What a Minibinder Needs Against a Bacillota Deaminase-Reductase Domain Protein

Our target was the bacterial bifunctional deaminase-reductase C-terminal domain-containing protein from Bacillota.

Target sequence: MIVRKVILYITMSLDGYITDQHGRIDWLHGDNPTDEKTESYHHLLKHVDSVIMSEKAFRMIGKKVNQYWIHQGLKIYVLSSLTQLSSDHVIVTSEDICSLVQKIKQESGKDIWICGGQQLITPLIQANMIDEYHISMIPTLIGKGTRLFEDFDQETRLSLIKTYVYNGIVDIEYKKKIY

Starting binder sequence: PTEEEFEKVDDELEEAFEKMSMEQFEEFVKSLGGRQFPSEFVLFDIVADKSYSLEERYNVAKYMRDYASQFAH

Structure prediction before any mutation:
Amino acid sequence: MIVRKVILYITMSLDGYITDQHGRIDWLHGDNPTDEKTESYHHLLKHVDSVIMSEKAFRMIGKKVNQYWIHQGLKIYVLSSLTQLSSDHVIVTSEDICSLVQKIKQESGKDIWICGGQQLITPLIQANMIDEYHISMIPTLIGKGTRLFEDFDQETRLSLIKTYVYNGIVDIEYKKKIY
Amino acid sequence: PTEEEFEKVDDELEEAFEKMSMEQFEEFVKSLGGRQFPSEFVLFDIVADKSYSLEERYNVAKYMRDYASQFAH
Repeated sequence: MIVRKVILYITMSLDGYITDQHGRIDWLHGDNPTDEKTESYHHLLKHVDSVIMSEKAFRMIGKKVNQYWIHQGLKIYVLSSLTQLSSDHVIVTSEDICSLVQKIKQESGKDIWICGGQQLITPLIQANMIDEYHISMIPTLIGKGTRLFEDFDQETRLSLIKTYVYNGIVDIEYKKKIY
Repeated sequence: PTEEEFEKVDDELEEAFEKMSMEQFEEFVKSLGGRQFPSEFVLFDIVADKSYSLEERYNVAKYMRDYASQFAH
């Protein structure tokens, strides 16, 4: 019996921001701005078979990346009421994300990638439904802007799985604590 | 900004991505460092999330439209 994991995979500044107060992301790089590392993304794609994303993100880039993700064996779950977005590999649902995740976990398969921001992740964090937090910390203090993590009603305790450092970036993998 | 100004920028943002060839889209993703691919999903969620002010959503949409347009001509 294989337990499917819910994985948050995302990047933030050292002080917890996803963008500055003007919507800029030109700080999303390590010490050498031209040094590219994609190993963690390709590793993620090997371990997941499902991605959950917003309607907006699907409209913007999901249609183009669909070709790549189908070749990797991914199903795309789009949170929307627009059923016409459906296809063989794209599942549209108006369910809340917690209910959707519970349904996916009833089926056998690989892990589930949560691909989105606060509106997708906040309800999952508050329900303690994110199993692993894969965070890339960019060596920048933004100071003001949009935080990745909002205020939560309860703390979530985590255990370290591993770290990886490249180009001044610290990749951290945490798992939720189970008692 | 007005709701109409936001809607115009949001439409232009979507059009910029629709106009991209797959080669142009690959250049766009690579310009984000490859490792930052999921980060652009978060920006699109900000644009759609009405819990942010209209000005915040507009600024993100405008930045992304301008950035994406560099690849979609």

Every structure and every binding outcome here was computed; nobody has measured any of it at the bench.

We began on the binder's first helix, with Glu14→Asp. Its predicted effect on binding was strongly unfavorable. In the parent sequence, Glu14 formed a salt bridge with the target's Arg59 and lay against Met60. Asp14 kept both and added a salt bridge to Lys56, so the contacts at this position don't explain the drop. Nearby, binder Phe17 lost Ile61 and Glu26 lost its hydrogen bond to Tyr68. The parent stayed as it was.

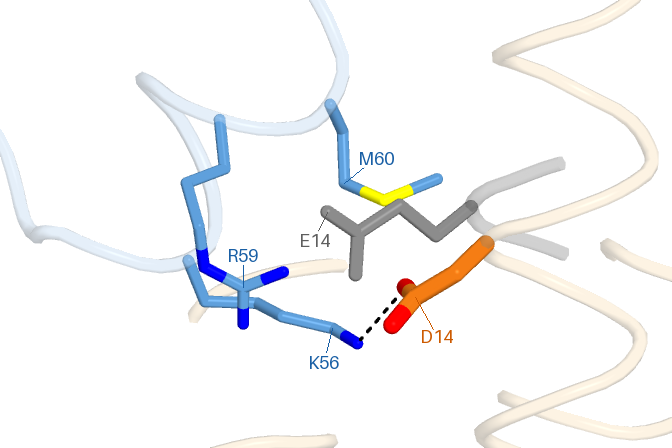
Close-up of Glu14→Asp with target residues Lys56, Arg59 and Met60; the old side chain is gray, the new one orange and the target blue. In every panel, a dashed line is a polar contact in that particular model; a bond that most other predictions lack is treated as absent in the text.

Next came Met22→Ser, on the second helix. Relative to the parent sequence, predicted binding was essentially unchanged. Met22 had rested against the target's Lys64 and Tyr68, while the small, polar Ser22 held no lasting contact. That contact was probably dispensable in this setting. The edit was not carried forward.

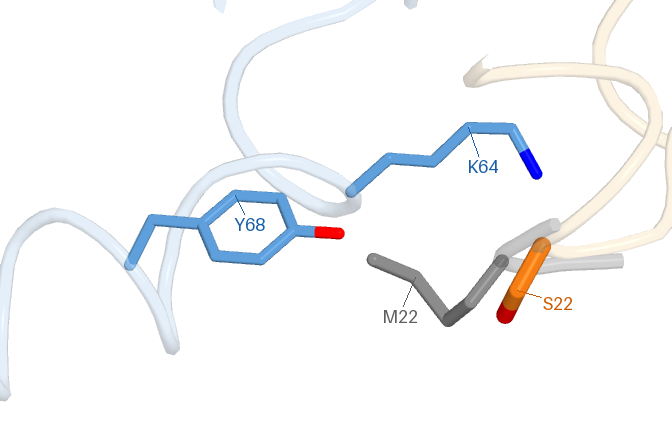
Close-up of Met22→Ser with target residues Lys64 and Tyr68.

The following variant joined Glu14→Asp + Phe37→Ile. With these edits, the binder was predicted to bind the target far more weakly. Phe37, on the third helix, had touched the target's Tyr41, Val65 and Trp69; Ile37 kept only Tyr41. Ile lacks the aromatic ring, which may have cost coverage here. But Glu14→Asp had already done badly alone, so the share owed to position 37 stayed open. Neither edit was kept.

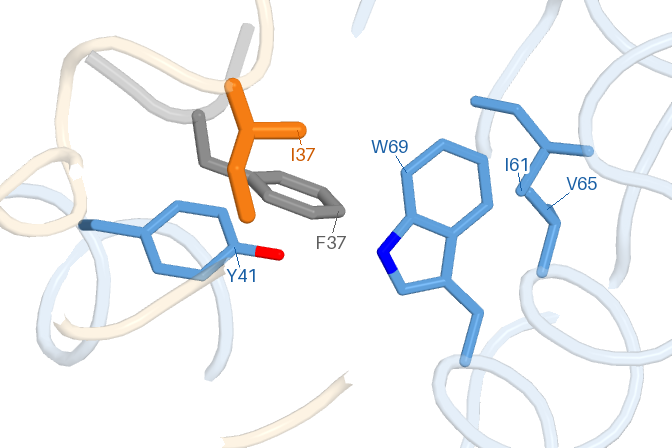
Close-up of Phe37→Ile with target residues Tyr41, Ile61, Val65 and Trp69.

Then we looked at Met20→Tyr + Asn59→Asp. Relative to the parent sequence, the pair seemed, in the predictions, to strongly disfavor complex formation. Position 20 sits in a loop, and its backbone hydrogen bond to the target's Lys64 survived the edit. On the fourth helix, Asn59 had rested against His22, whereas Asp59 made only fleeting contact with Gln21 and His22. Those changes look too small to account for so large a drop, and the two edits were never separated. The parent sequence stood.

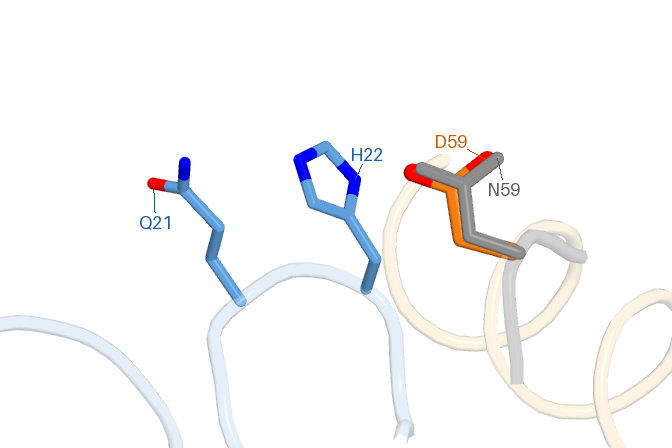
Close-up of Asn59→Asp with target residues Gln21 and His22.

Ser39→Gln + His73→Arg came next. The predicted effect on binding was favorable. On the third helix, Ser39 had only brushed the target's Thr11 and Leu28. Gln39 lay firmly against both, and its side chain hydrogen-bonded to the backbone of Thr11, plausibly because it is longer. Position 73, in the loop at the chain's end, had no steady target contact before or after. That makes Gln39 the more visible change, though the pair was not split. Both edits entered the parent sequence.

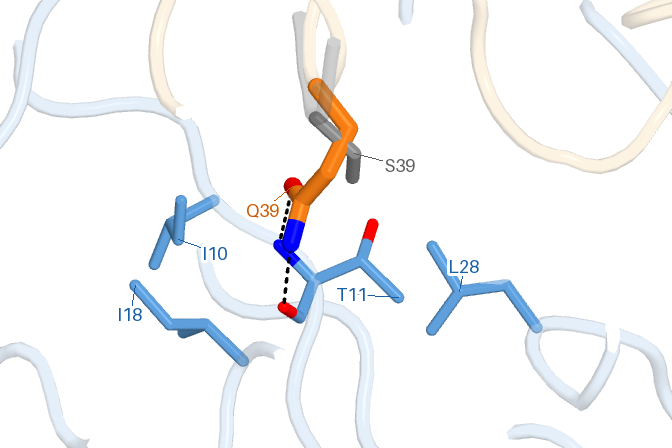
Close-up of Ser39→Gln with target residues Ile10, Thr11, Ile18 and Leu28.

On that new parent we tried Met20→Asp + Arg35→Val. Relative to the parent sequence, predicted binding deteriorated sharply. Met20's light touch on the target's Lys64 disappeared. At the start of the third helix, Arg35 had grazed Leu28 and Glu36; Val35 settled against Leu28, Ile138 and Ile169, with a backbone hydrogen bond to Thr11. So position 35 gained contacts while the prediction fell, and the local picture doesn't explain it. Elsewhere, Phe17 and Met22 both let go of Lys64. The edits were dropped.

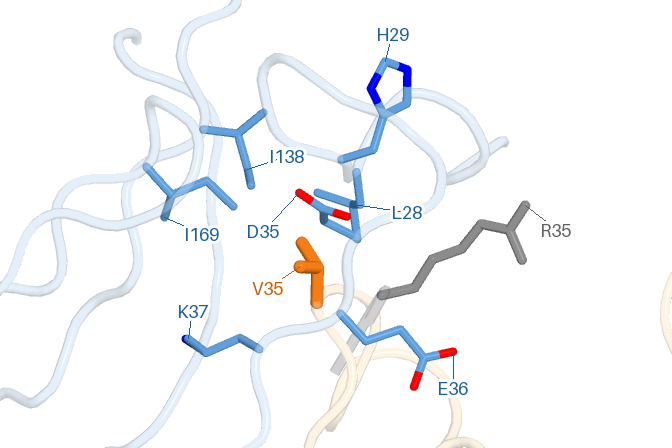
Close-up of Arg35→Val with target residues Leu28, His29, Asp35, Glu36, Lys37, Ile138 and Ile169.

A single edit followed, Gln36→Arg, also on the third helix. With it, the binder was predicted to bind the target more strongly. Gln36 had no steady contact with the target, while Arg36 lay along Ile25 and Leu28. The longer side chain probably let it reach them. Arg36 joined Gln39 and Arg73 in the parent sequence.

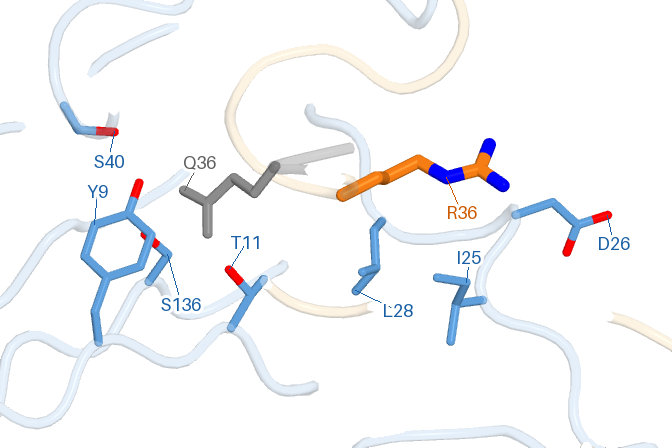
Close-up of Gln36→Arg with target residues Tyr9, Thr11, Ile25, Asp26, Leu28, Ser40 and Ser136.

Now Glu18→Ile + Phe25→Leu, on the first and second helices. Relative to the parent sequence, the pair seemed, in the predictions, to strongly disfavor the complex. Glu18 had barely met the target's Lys64; Ile18 gained Met60 and a backbone hydrogen bond to Lys64. Phe25 had covered Ile61, Lys64, Val65 and Tyr68, and Leu25 kept only Lys64. The smaller side chain with no ring may well have left that patch undercovered, although the edits came together. The parent was unchanged.

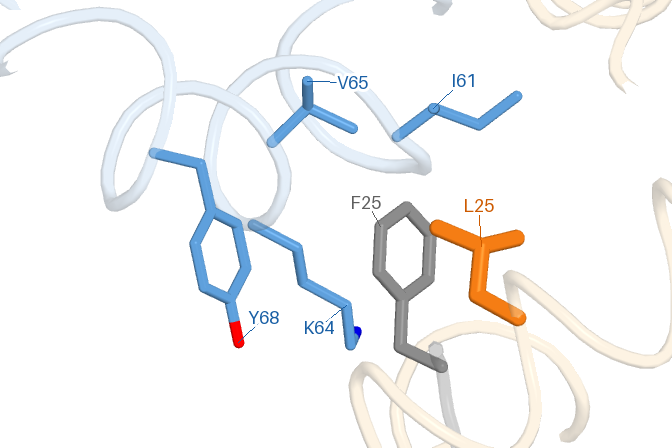
Close-up of Phe25→Leu with target residues Ile61, Lys64, Val65 and Tyr68.

We returned to position 35 with Arg35→Gly alone. The predicted effect on binding was unfavorable. In this parent, Arg35 formed a salt bridge with the target's Asp171, hydrogen-bonded to Ser136 and lay against Ile169, and its backbone hydrogen-bonded to Glu36. Gly35 held none of these. With no side chain, glycine cannot supply the positive charge that Asp171 had been paired with, which is a likely reason for the loss. Arg35 stayed.

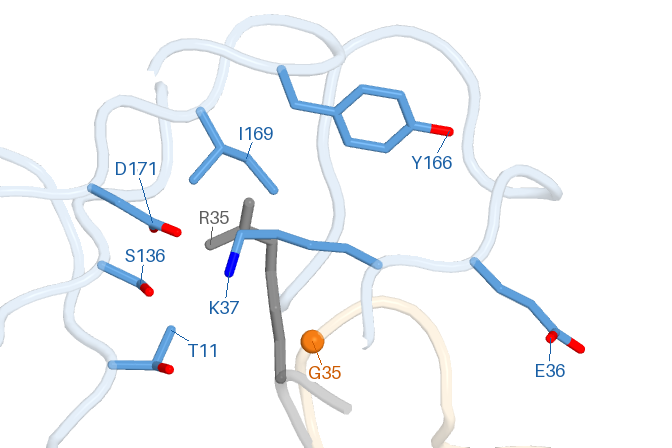
Close-up of Arg35→Gly with target residues Thr11, Glu36, Lys37, Ser136, Tyr166, Ile169 and Asp171.

The next variant carried Arg36→Glu + Tyr52→Asn. Relative to the parent sequence, predicted binding deteriorated sharply. Arg36 gave up Ile25 and Leu28, and Glu36 sat against Tyr41 instead. In the loop after the third helix, Tyr52 had touched the target's Gln118 and Thr146, and its side chain had hydrogen-bonded to the backbone of Arg147; Asn52 held nothing steadily. Losing the large aromatic side chain may have mattered, but the two edits can't be told apart. Both were set aside.

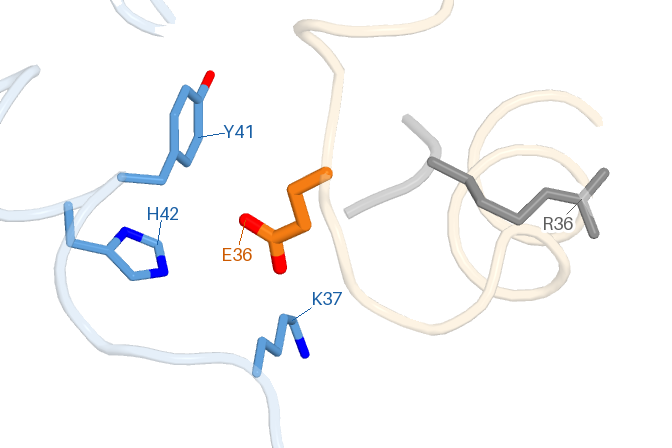
Close-up of Arg36→Glu, the old binder laid onto the new pose, with target residues Lys37, Tyr41 and His42.

Then Phe37→Tyr + Gln39→Tyr. With these edits, the binder was predicted to bind the target far more weakly. Phe37 had rested against Tyr41, Ile61 and Val65, and Tyr37 only skimmed Tyr41. Tyr39, by contrast, looked well placed: it lay against Thr11, Ile18, Ile25 and Leu28, and its side chain hydrogen-bonded to the backbone of Ile18. The added polar hydroxyl at position 37 may have fitted poorly beside Ile61 and Val65, but the pair was not separated. Phe37 and Gln39 remained.

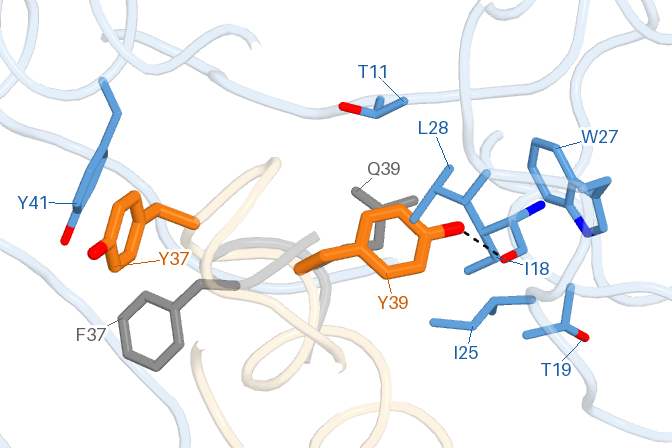
Close-up of Phe37→Tyr and Gln39→Tyr with target residues Thr11, Ile18, Thr19, Ile25, Trp27, Leu28 and Tyr41.

Gly34→Tyr + Val42→His were both on the third helix. Relative to the parent sequence, they seemed, in the predictions, to disfavor complex formation. Tyr34 traded Gly34's passing touches for firm contact with the target's Thr38, Tyr41 and His42. His42 added Ile10 and Gly117 to the Gly116 that Val42 already met, with side-chain hydrogen bonds to the backbone of both glycines. More contact came with a poorer prediction, and the contacts don't say why. The parent held.

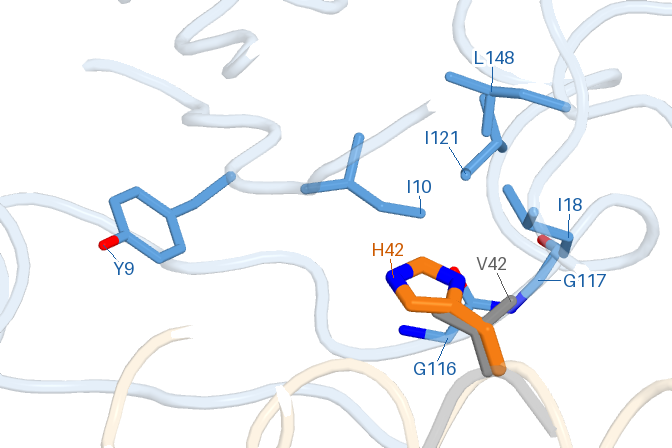
Close-up of Val42→His with target residues Tyr9, Ile10, Ile18, Gly116, Gly117, Ile121 and Leu148.

Asp45→Glu was a small edit in the middle of the interface. Its predicted effect on binding was strongly unfavorable. Asp45 hydrogen-bonded to the target's Ser54 and to the backbone of Gly117, and lay against Gly116 and Gly117. Glu45 kept Ser54 and reached Ala57 and Leu120, but lost both glycines. The charge was the same, so the extra length is the likelier culprit. Asp45 stayed.

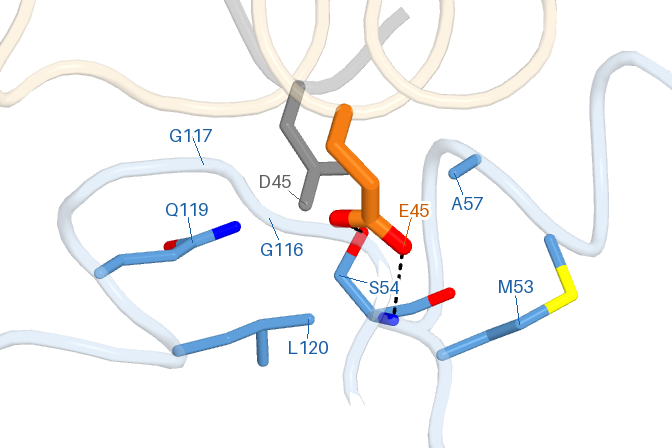
Close-up of Asp45→Glu with target residues Met53, Ser54, Ala57, Gly116, Gly117, Gln119 and Leu120.

Next, Phe41→Glu + Ser51→Tyr. Relative to the parent sequence, predicted binding deteriorated sharply. Phe41 had been nestled among the target's Met53, Ile61, Trp69 and Cys115, while Ser51, in the loop beyond, just grazed Gln118. For the edited binder, the model settled on no trustworthy placement, so there were no new contacts to interpret. A negative charge among those mostly greasy residues is a plausible cause, though Tyr51 came along too. Neither edit was kept.

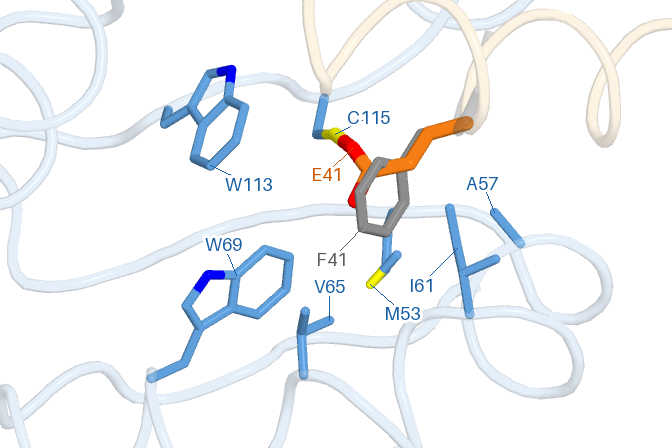
Close-up of Phe41→Glu with target residues Met53, Ala57, Ile61, Val65, Trp69, Trp113 and Cys115.

Pro38→Ile + Glu40→Phe followed. With both, the binder was predicted to bind the target more strongly. Ile38 met the same target residues as Pro38: Tyr9, Tyr41 and Trp113. Glu40 had only brushed Ile25 and Ile61, whereas Phe40 lay squarely against Ile25, a reasonable match for a greasy aromatic ring. Binder Arg36 also picked up a salt bridge with Asp26. Both edits entered the parent sequence.

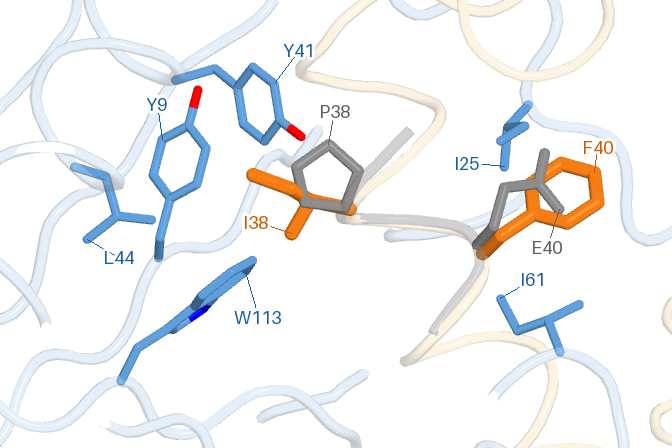
Close-up of Pro38→Ile and Glu40→Phe with target residues Tyr9, Ile25, Tyr41, Leu44, Ile61 and Trp113.

That let us test half of the pair by putting proline back: Ile38→Pro. Relative to the parent sequence, the edit seemed, in the predictions, to leave complex formation about as it was. Pro38 touched the same three target residues. With Phe40 present, either side chain served, which suggests that Phe40 carried most of the previous gain. The parent kept Ile38.

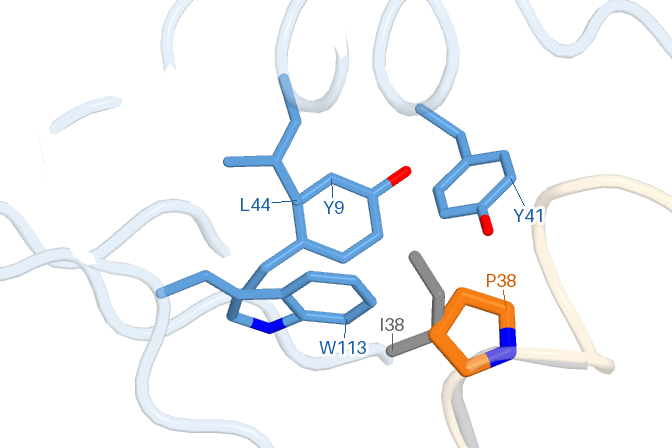
Close-up of Ile38→Pro with target residues Tyr9, Tyr41, Leu44 and Trp113.

We came back to position 14 with Glu14→Lys. The predicted effect on binding was close to null. In this parent, Glu14 no longer paired with Arg59 and simply lay against Met60. Lys14 did likewise, despite placing a like charge near Arg59. A negative charge therefore seemed unnecessary here. The edit was not carried forward.

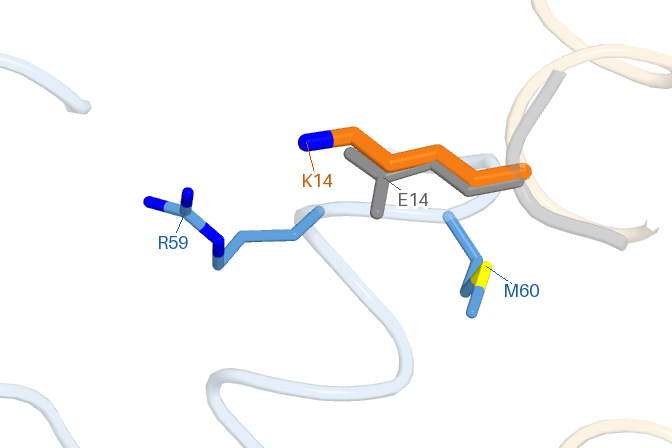
Close-up of Glu14→Lys with target residues Arg59 and Met60.

The best design overall was therefore the parent carrying Ser39→Gln, His73→Arg, Gln36→Arg, Pro38→Ile and Glu40→Phe, predicted to bind far better than the starting binder.

Best binder sequence: PTEEEFEKVDDELEEAFEKMSMEQFEEFVKSLGGRRFIQFFVLFDIVADKSYSLEERYNVAKYMRDYASQFAR

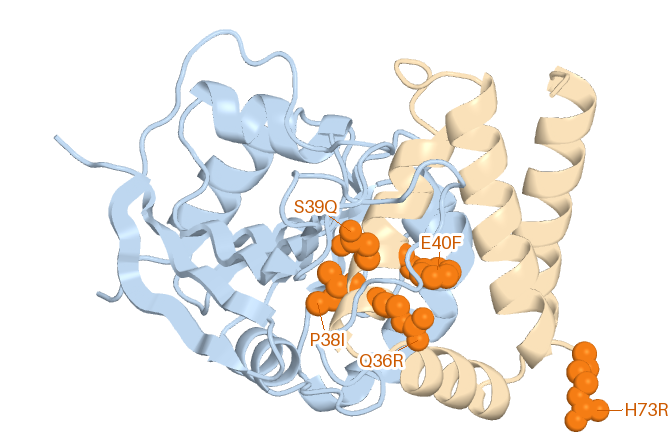
The whole final complex, target pale blue and binder pale orange, with the side chains that differ from the start as orange spheres.

So what does this target want from a binder? The predictions favor a third helix that carries most of the interface. At its start, they favor arginine at 35, facing the target's Asp171 and Ser136, and arginine at 36, reaching Ile25, Leu28 and Asp26. Glutamine at 39 suits the backbone of Thr11 and Ile18, and phenylalanine at 40 suits Ile25, though the gains at 39 and 40 each arrived with a companion edit. Position 38 accepted proline or isoleucine against Tyr9, Tyr41 and Trp113.

Deeper in, the predictions favor greasy aromatic side chains at 37 and 41, around Tyr41, Ile61 and Trp69, and at 25 on the second helix, over Ile61, Val65 and Tyr68. Tyrosine at 52 appears useful beside Thr146 and Arg147. Changes at all four were costly only in combination, so that advice is tentative. Aspartate at 45 is better supported: lengthening it by itself was costly beside Ser54 and Gly117.

The predictions advise against removing Arg35, and probably against a negative charge at 41. At 14, glutamate and lysine both served, but aspartate did not, for reasons the contacts leave unclear. Position 22 tolerated serine in the starting binder. Finally, extra contacts alone are a poor guide: the variants with Val35 or His42 gained them locally and were still predicted to bind worse.